The binder covers a patch of Apolipoprotein D made of several strands, the loops beside them and a hydrophobic helical stretch near the N terminus. It is a 65-residue minibinder with three helices, the second of which supplies most of the starting interface. All structures and binding effects described here are computed, not measured.

Target sequence: MQLLLLGLVAFFTFLVDSNAQKIKTGKCPAIPVKKNFNVKEYAGVWYEIEKNPTSFEFGSKCTNAVYGDEGGYLSVTNRGVDIKTGKGRSIHGKVTIPDKSVPAKLKVKFDAVPRIGDYWVLDTDYKQYSVVFSCVSVDEALKIEYLWILSRTPTLDENVKESIYKLLDKRKISRDNLSPTIQDC

Starting binder sequence: GLIKAIKKMLREIAKNKSVFDALEIVVYLAPFFTGPESKRVFNKAIKKLSKAVAEEMKKQKKEKQ

Computed backbone of the complex, before any changes:
Amino acid sequence: MQLLLLGLVAFFTFLVDSNAQKIKTGKCPAIPVKKNFNVKEYAGVWYEIEKNPTSFEFGSKCTNAVYGDEGGYLSVTNRGVDIKTGKGRSIHGKVTIPDKSVPAKLKVKFDAVPRIGDYWVLDTDYKQYSVVFSCVSVDEALKIEYLWILSRTPTLDENVKESIYKLLDKRKISRDNLSPTIQDC
Amino acid sequence: GLIKAIKKMLREIAKNKSVFDALEIVVYLAPFFTGPESKRVFNKAIKKLSKAVAEEMKKQKKEKQ
Repeated sequence: MQLLLLGLVAFFTFLVDSNAQKIKTGKCPAIPVKKNFNVKEYAGVWYEIEKNPTSFEFGSKCTNAVYGDEGGYLSVTNRGVDIKTGKGRSIHGKVTIPDKSVPAKLKVKFDAVPRIGDYWVLDTDYKQYSVVFSCVSVDEALKIEYLWILSRTPTLDENVKESIYKLLDKRKISRDNLSPTIQDC
Repeated sequence: GLIKAIKKMLREIAKNKSVFDALEIVVYLAPFFTGPESKRVFNKAIKKLSKAVAEEMKKQKKEKQ
């Protein structure tokens, strides 16, 4: 804990501000998710193409996640590369389905992080793209919204991205904060 | 000690980050510190940052009007 605390302080105090406002007033929204979501088909690798910038992912490139089908939940390994040092980073965890009637509303728990996060698959074709939303309530009146556009490969066709943007607009999910992830590994 | 180190960390975050990024970082870090004094320090910081964020949001809304 002491070593982690020192590393976290150095990491956050030297980072550049994200320039994106991810904090909003109000409650976390009710948003339609992928119907008939199949967690087994979702397994495998997903590369981060665009995201709302987060302070805890800042300074990373080639961010991706590998999901393993464990027969009722997914294992997850998030991977990335430190831009300054070129060293790989990884963190392991578990993805569960708390309500099997809505399998696209998943929960993520990383082993080293004492927090369970929402992982809502808004849409996916399983073979090319996935759109993921997460929301954290802060102090009764504020929320932090996270958004990811993921791909099975380190790139995603522009026509597919345009279709995703139309989906986000239709569901009134802001894409003003979306920022591309460097995927040159 | 630990509480002194936490308070120093929170001050550095608040000094070097926008109020928006500072709130996100502090919310993320809070669960790593489970002691009752640590929780109290984090809760106080989150409330203070939330007020600062709300004030900044009001200011930005007025500037756009």

Each mutant is made from the best design so far, the incumbent, and compared with it. Substitutions always refer to the binder.

D21Y, in helix 2, is predicted to destabilize the complex greatly. The original Asp21 forms a salt bridge with target Lys22 and hydrogen-bonds to target Ser18, despite lying near the like charge of target Asp17. Tyrosine may be too bulky for this polar site, but the mutant cannot be placed reliably, so its contacts are unknown.

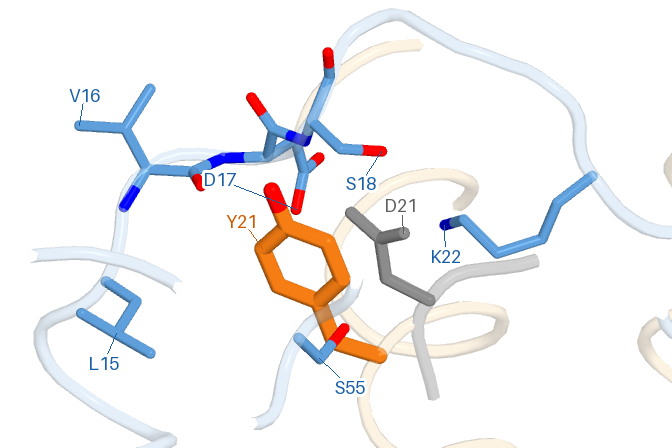
D21Y is overlaid on the earlier pose near target Asp17, Ser18 and Lys22, with the old side chain gray, the new one orange and target residues blue. Here and below, any dashes link polar atoms that lie close in one sampled model; the text counts only contacts that most of the models share.

E24L, one turn along the helix, brings a large predicted loss. Binder Glu24 pairs with target Lys22, hydrogen-bonds to target Ser55 and Tyr146, and rests against target Ile144. Leucine keeps a hydrocarbon surface but offers neither charge nor side-chain hydrogen bonds, which may be why no dependable binding mode emerges.

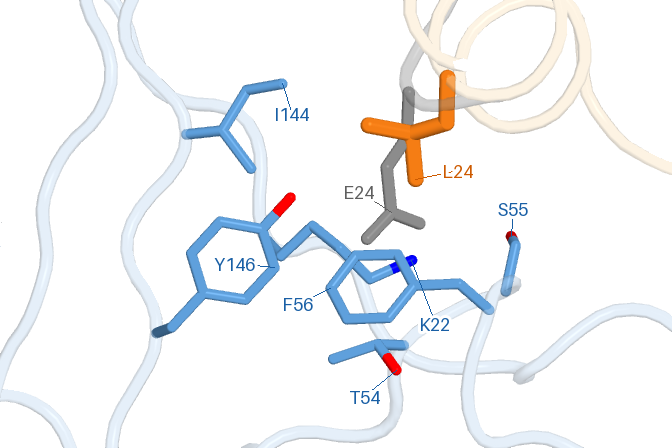
E24L is overlaid on the earlier pose among target Lys22, Ser55, Ile144 and Tyr146.

With I46Y/Q60M, both in helix 3, the modelled interface deteriorates sharply. Binder Ile46 only grazes target Val138, as binder Gln60 does target Gln21, and the mutant's placement is uncertain. Such marginal contacts do not explain the loss, and neither substitution can be singled out.

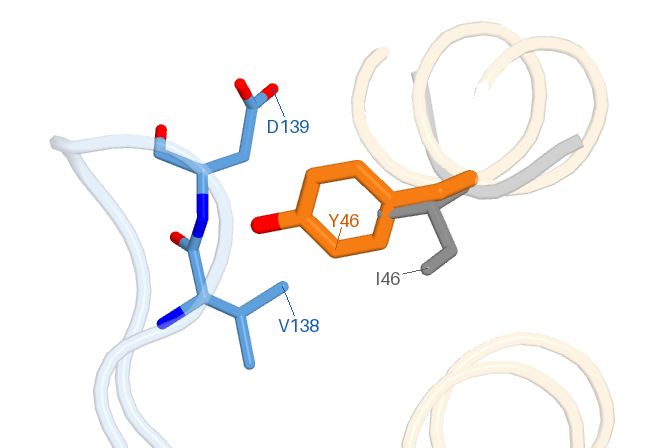
I46Y is overlaid on the earlier pose beside target Val138 and Asp139.

K17Y/R40K gives a predicted loss. In the loop before helix 2, Lys17 hydrogen-bonds to the target backbone at Phe12 and Leu15, whereas tyrosine does so at Phe12 and Thr13. Position 40, in helix 3, has no steady partner either way. Binder Phe32 gains contact with target Leu8, but hydrogen bonds from binder Ser18 to target Asp17 and from binder Asp21 to target Ser18 disappear, suggesting a disturbed polar network.

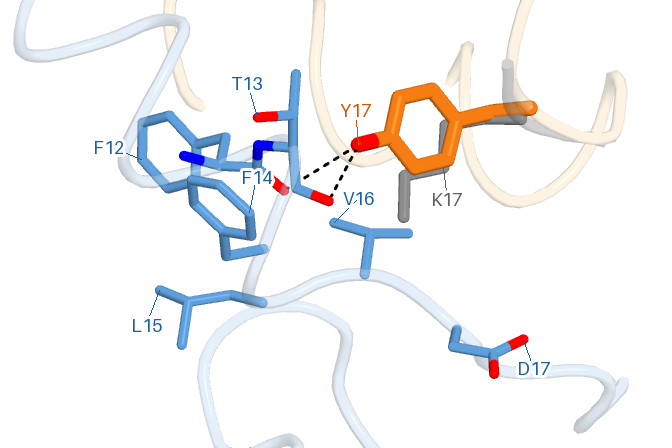
K17Y is shown with the target segment from Phe12 to Asp17.

E24N is predicted to destabilize the complex severely. Asparagine can still form hydrogen bonds, but it is shorter than glutamate and uncharged, and the mutant has no trustworthy pose. Polarity alone appears insufficient to link target Lys22, Ser55 and Tyr146.

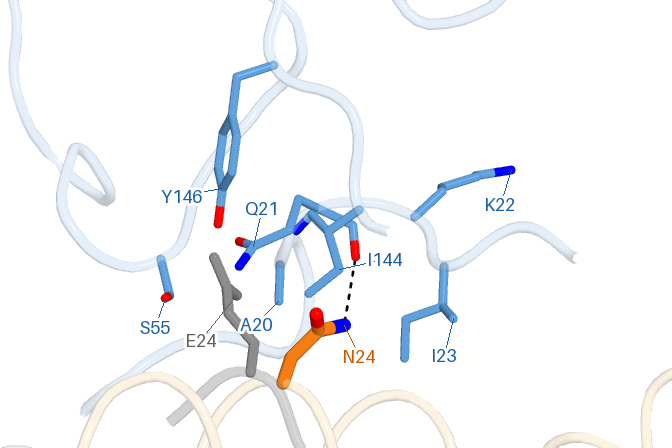
E24N is shown with target Lys22, Ser55, Ile144 and Tyr146.

For D21N/E24P, the predicted loss is large. Both helix 2 carboxylates that face target Lys22 are removed, and proline may also distort the helix. The new contacts cannot be assigned with confidence, nor the effects of the two substitutions separated.

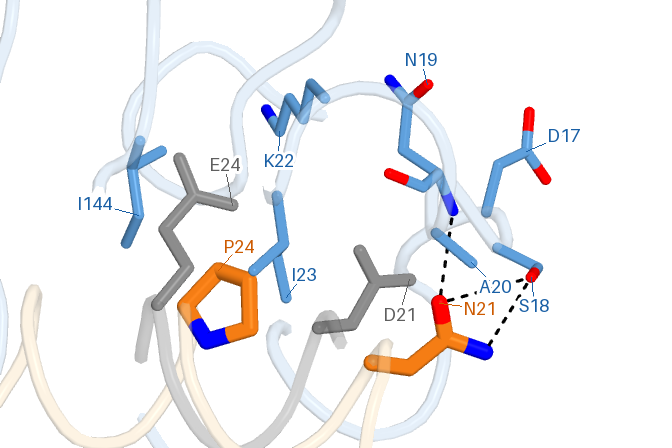
D21N and E24P appear with target Asp17, Ser18, Lys22 and Ile144.

D21L makes the modelled interface deteriorate. Leucine branches like aspartate but cannot reproduce its polar bonds to target Ser18 and Lys22, and the pose is again uncertain. The loss is smaller than with tyrosine, possibly because leucine is easier to accommodate.

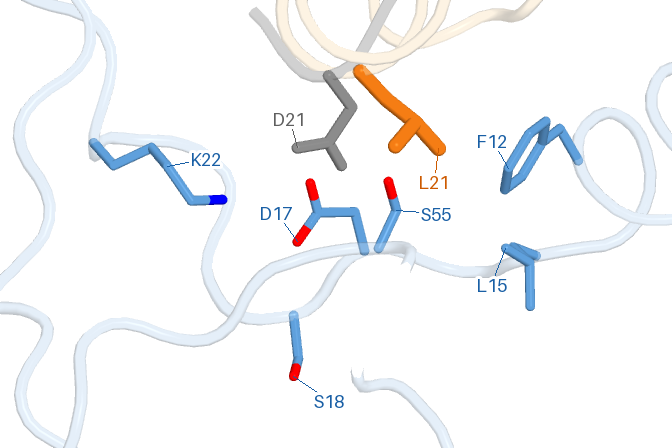
D21L is shown near target Asp17, Ser18, Lys22 and Ser55.

I6V/D21A produces a large predicted loss. Ile6, in helix 1, only brushes target Leu5, while alanine strips binder position 21 of its polar group. No reliable pose results. The earlier single substitutions make Asp21 the likelier source of the loss, although this pair does not isolate it.

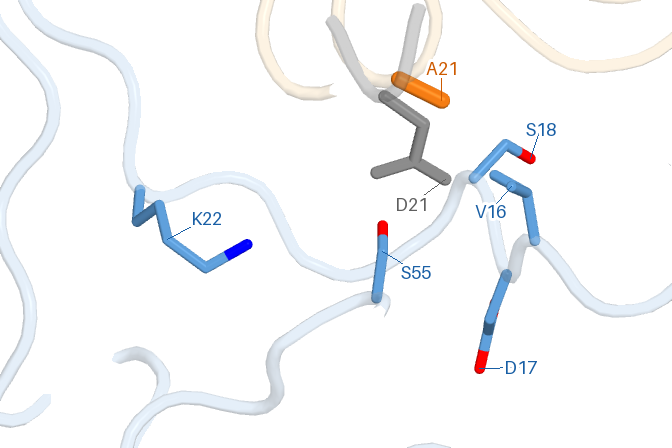
D21A is shown near target Asp17, Ser18, Lys22 and Ser55.

I13H/F33H is predicted to destabilize the complex. Phe33, in the loop after helix 2, lies against target Leu5, and histidine does not hold that contact. Position 13 in helix 1 makes no lasting contact before or after. Binder Lys17 and Ser18 also lose their hydrogen bonds to the target, and new packing against target Ala20 and Arg115 apparently fails to compensate.

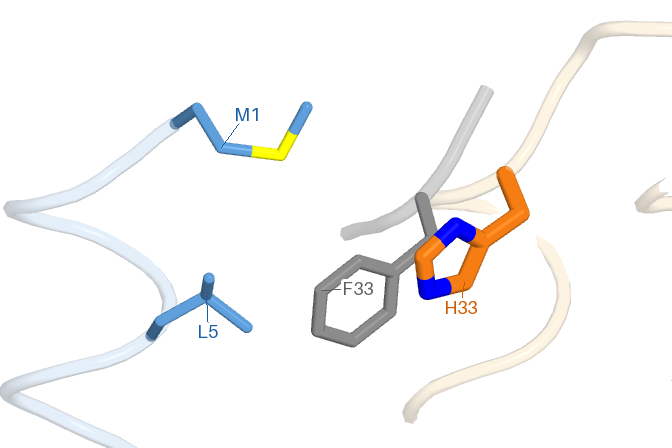
F33H appears with target Met1 and Leu5.

N43D, in helix 3, is predicted to stabilize the complex, and this mutant replaces the starting design as the incumbent. Neither side chain touches the target consistently. Binder Asp21 gains packing against target Ser55 but loses its salt bridge to target Lys22, and the preceding loop gives up hydrogen bonds to target Leu15 and Asp17. These changes do not readily explain the gain, though they suggest that the Asp21 salt bridge is dispensable.

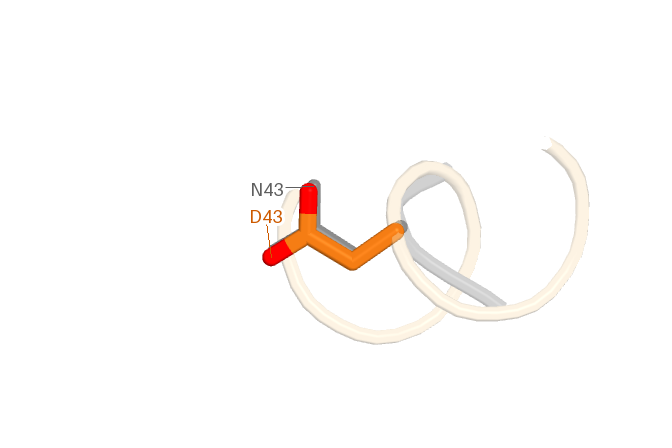
N43D is shown with no target residue near enough to draw.

With I46R/A54I, the modelled interface improves, and both helix 3 substitutions are carried forward. Where isoleucine scarcely reached target Val138, Arg46 lies against it and forms a salt bridge with target Asp139. Ile54 meets target Leu142, which alanine did not. The pose shifts, moving binder Met57 from target Thr25 onto target Ile23. Charge pairing and added hydrophobic contact may both contribute.

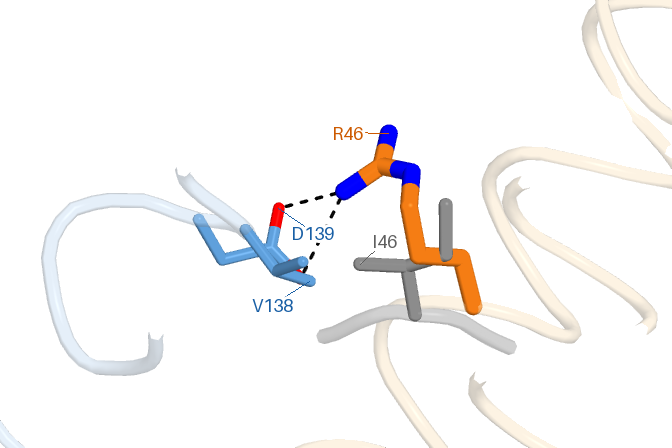
I46R is shown beside target Val138 and Asp139.

D21T/F32I leads to a large predicted loss. In the incumbent, Asp21 packs against and hydrogen-bonds to target Ser55; threonine bonds to target Asp17 and Ser18 instead. At the far end of helix 2, Ile32 keeps phenylalanine's contact with target Pro114 but not with Val113. The binder shifts, and its Glu24 and Ile25 also lose contacts with target Ser55, so a looser hold on that loop is a plausible cause.

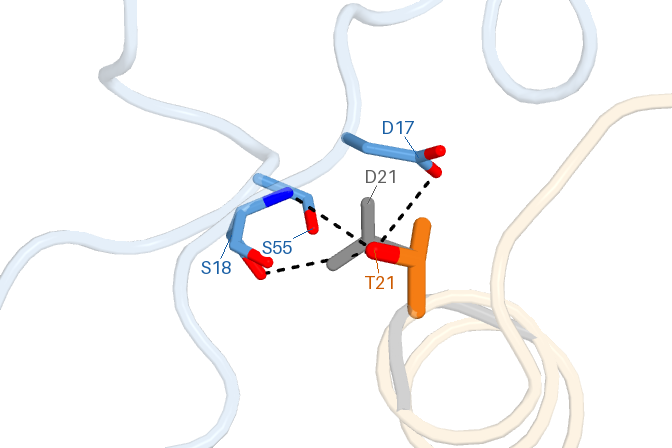
D21T appears with target Asp17, Ser18 and Ser55, the old binder overlaid on the new pose.

R46I/I54K is predicted to destabilize the complex strongly. Restoring Ile46 removes the arginine's salt bridge to target Asp139 and most of its contact with target Val138. Lys54 forms its own bridge to that aspartate and still touches target Leu142. An ion pair from this position therefore seems unable to replace the combination of arginine and isoleucine.

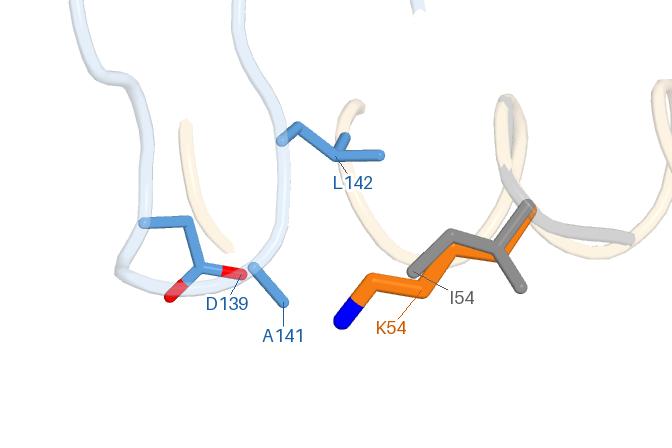
I54K appears with target Asp139, Ala141 and Leu142, the old binder overlaid on the new pose.

Under V27Y/Y28E, in the middle of helix 2, the modelled interface deteriorates greatly. Tyr27 retains valine's packing against target Val138 and Ile144 and adds Val136 and Arg115, but the backbone hydrogen bond to that arginine is lost. Glu28 abandons target Phe56 for Ser55 and Tyr146. The pose moves, separating binder Asp21 from target Ser55 and binder Phe20 from target Ile23. Crowding, lost aromatic packing or both could be responsible.

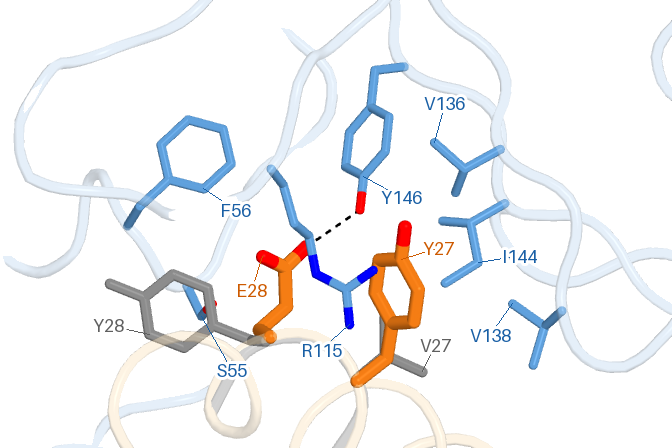
V27Y and Y28E are shown in the new pose with target Ser55, Phe56, Arg115, Val138 and Tyr146.

F20Y/R46M results in a predicted loss. Tyr20, early in helix 2, preserves the contact with target Ile23 and adds target Ala20. Met46 loses the arginine's hold on target Val138 and Asp139, and binder Ser50 no longer hydrogen-bonds to that aspartate. The missing positive charge is the likelier cause, although it is not tested alone.

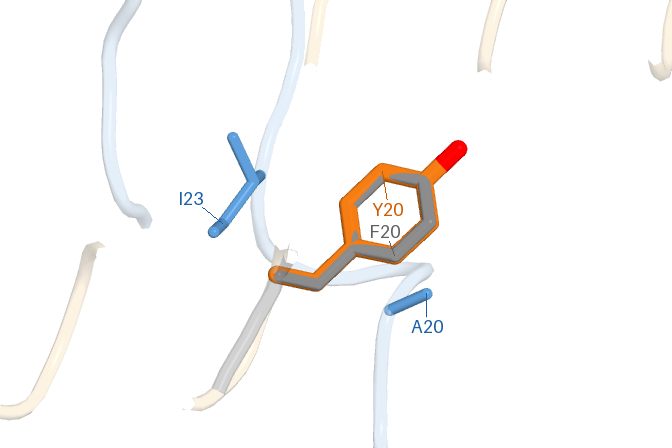
F20Y is shown in the new pose with target Ala20 and Ile23.

K48E leaves predicted stability essentially unchanged and is not retained. This helix 3 position has no persistent target contact with either charge, which probably explains its tolerance. Binder Asp21 still hydrogen-bonds to target Ser55, now through its own backbone.

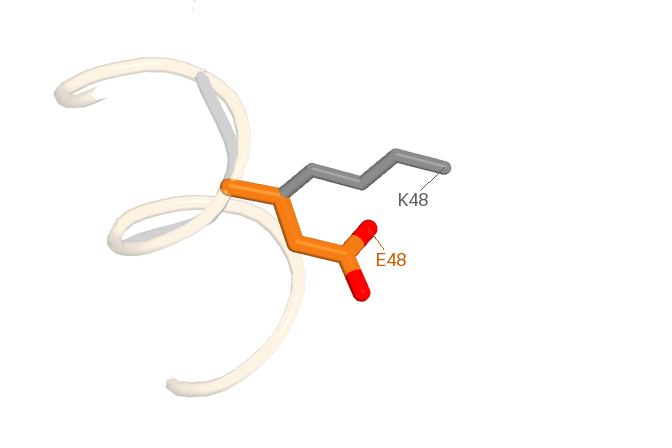
K48E is shown in the new pose, with no target residue close enough to include.

Y28R is predicted to destabilize the complex. Arginine lies against target Phe56 as tyrosine does, but the pose shifts and binder Glu24 loses contact with that ring. An aromatic side chain probably suits this spot better than a flexible, charged one, a reading consistent with the earlier mutant containing Y28E.

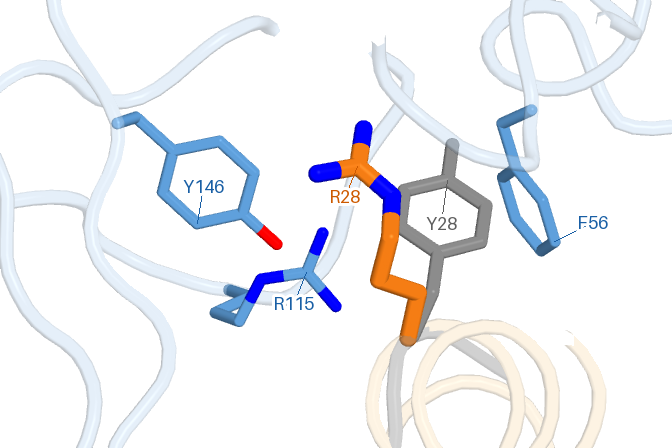
Y28R is shown in the new pose with target Phe56, Arg115 and Tyr146.

L2S/M57I yields a predicted gain and becomes the incumbent. Position 2, in helix 1, has no steady contact in either form. In helix 3, Met57 touches target Ile23, Lys24 and Leu142, whereas isoleucine sits against target Lys24 and Thr25. The shorter, branched side chain may fit this strand well, but the contacts do not clearly account for the gain or assign it to either substitution.

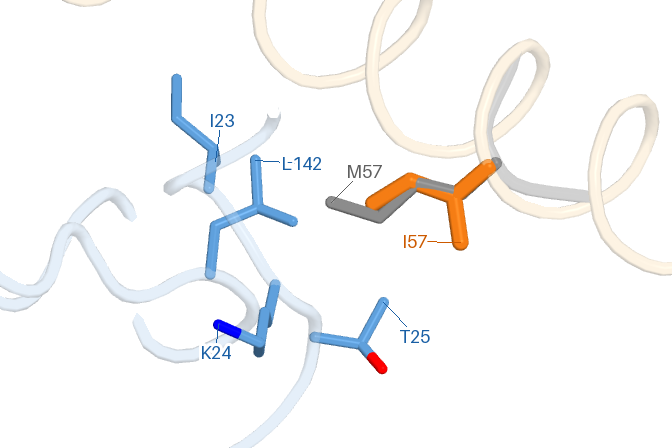
M57I is shown in the new pose with target Ile23, Lys24, Thr25 and Leu142.

The best design overall carries L2S/N43D/I46R/A54I/M57I. It shows a large predicted gain over the start, and its interface is modelled with confidence.

Final binder sequence: GSIKAIKKMLREIAKNKSVFDALEIVVYLAPFFTGPESKRVFDKARKKLSKAVIEEIKKQKKEKQ

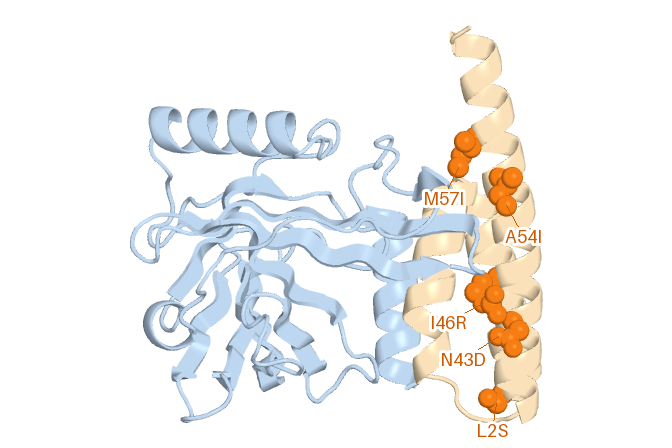
The whole final complex is shown with the target pale blue, the binder pale orange and the side chains that differ from the start as orange spheres.

For this target, the predictions favor an unchanged helix 2 with acidic side chains at positions 21 and 24. Binder Glu24 links target Lys22, Ser55 and Tyr146, while binder Asp21 hydrogen-bonds to target Ser55. Around them, the favored design places an aromatic Tyr28 on target Phe56, a compact Val27 on target Val138, Phe20 and Leu23 on target Ile23, Phe32 on target Val113 and Pro114, and Phe33 on target Leu5. Of these packing positions, only 28 is tested alone.

Along helix 3, the predictions favor arginine at 46 facing target Asp139, and isoleucines at 54, against target Leu142, and at 57, against target Lys24 and Thr25, although each comes from a paired substitution. Binder Asp43 is also favored, for reasons the contacts leave open. The models argue against removing either the position 21 or the position 24 carboxylate, putting a charge at 28, or giving up Arg46. They also caution against gaining new contacts at the cost of pulling helix 2 away from target Ser55 and Phe56.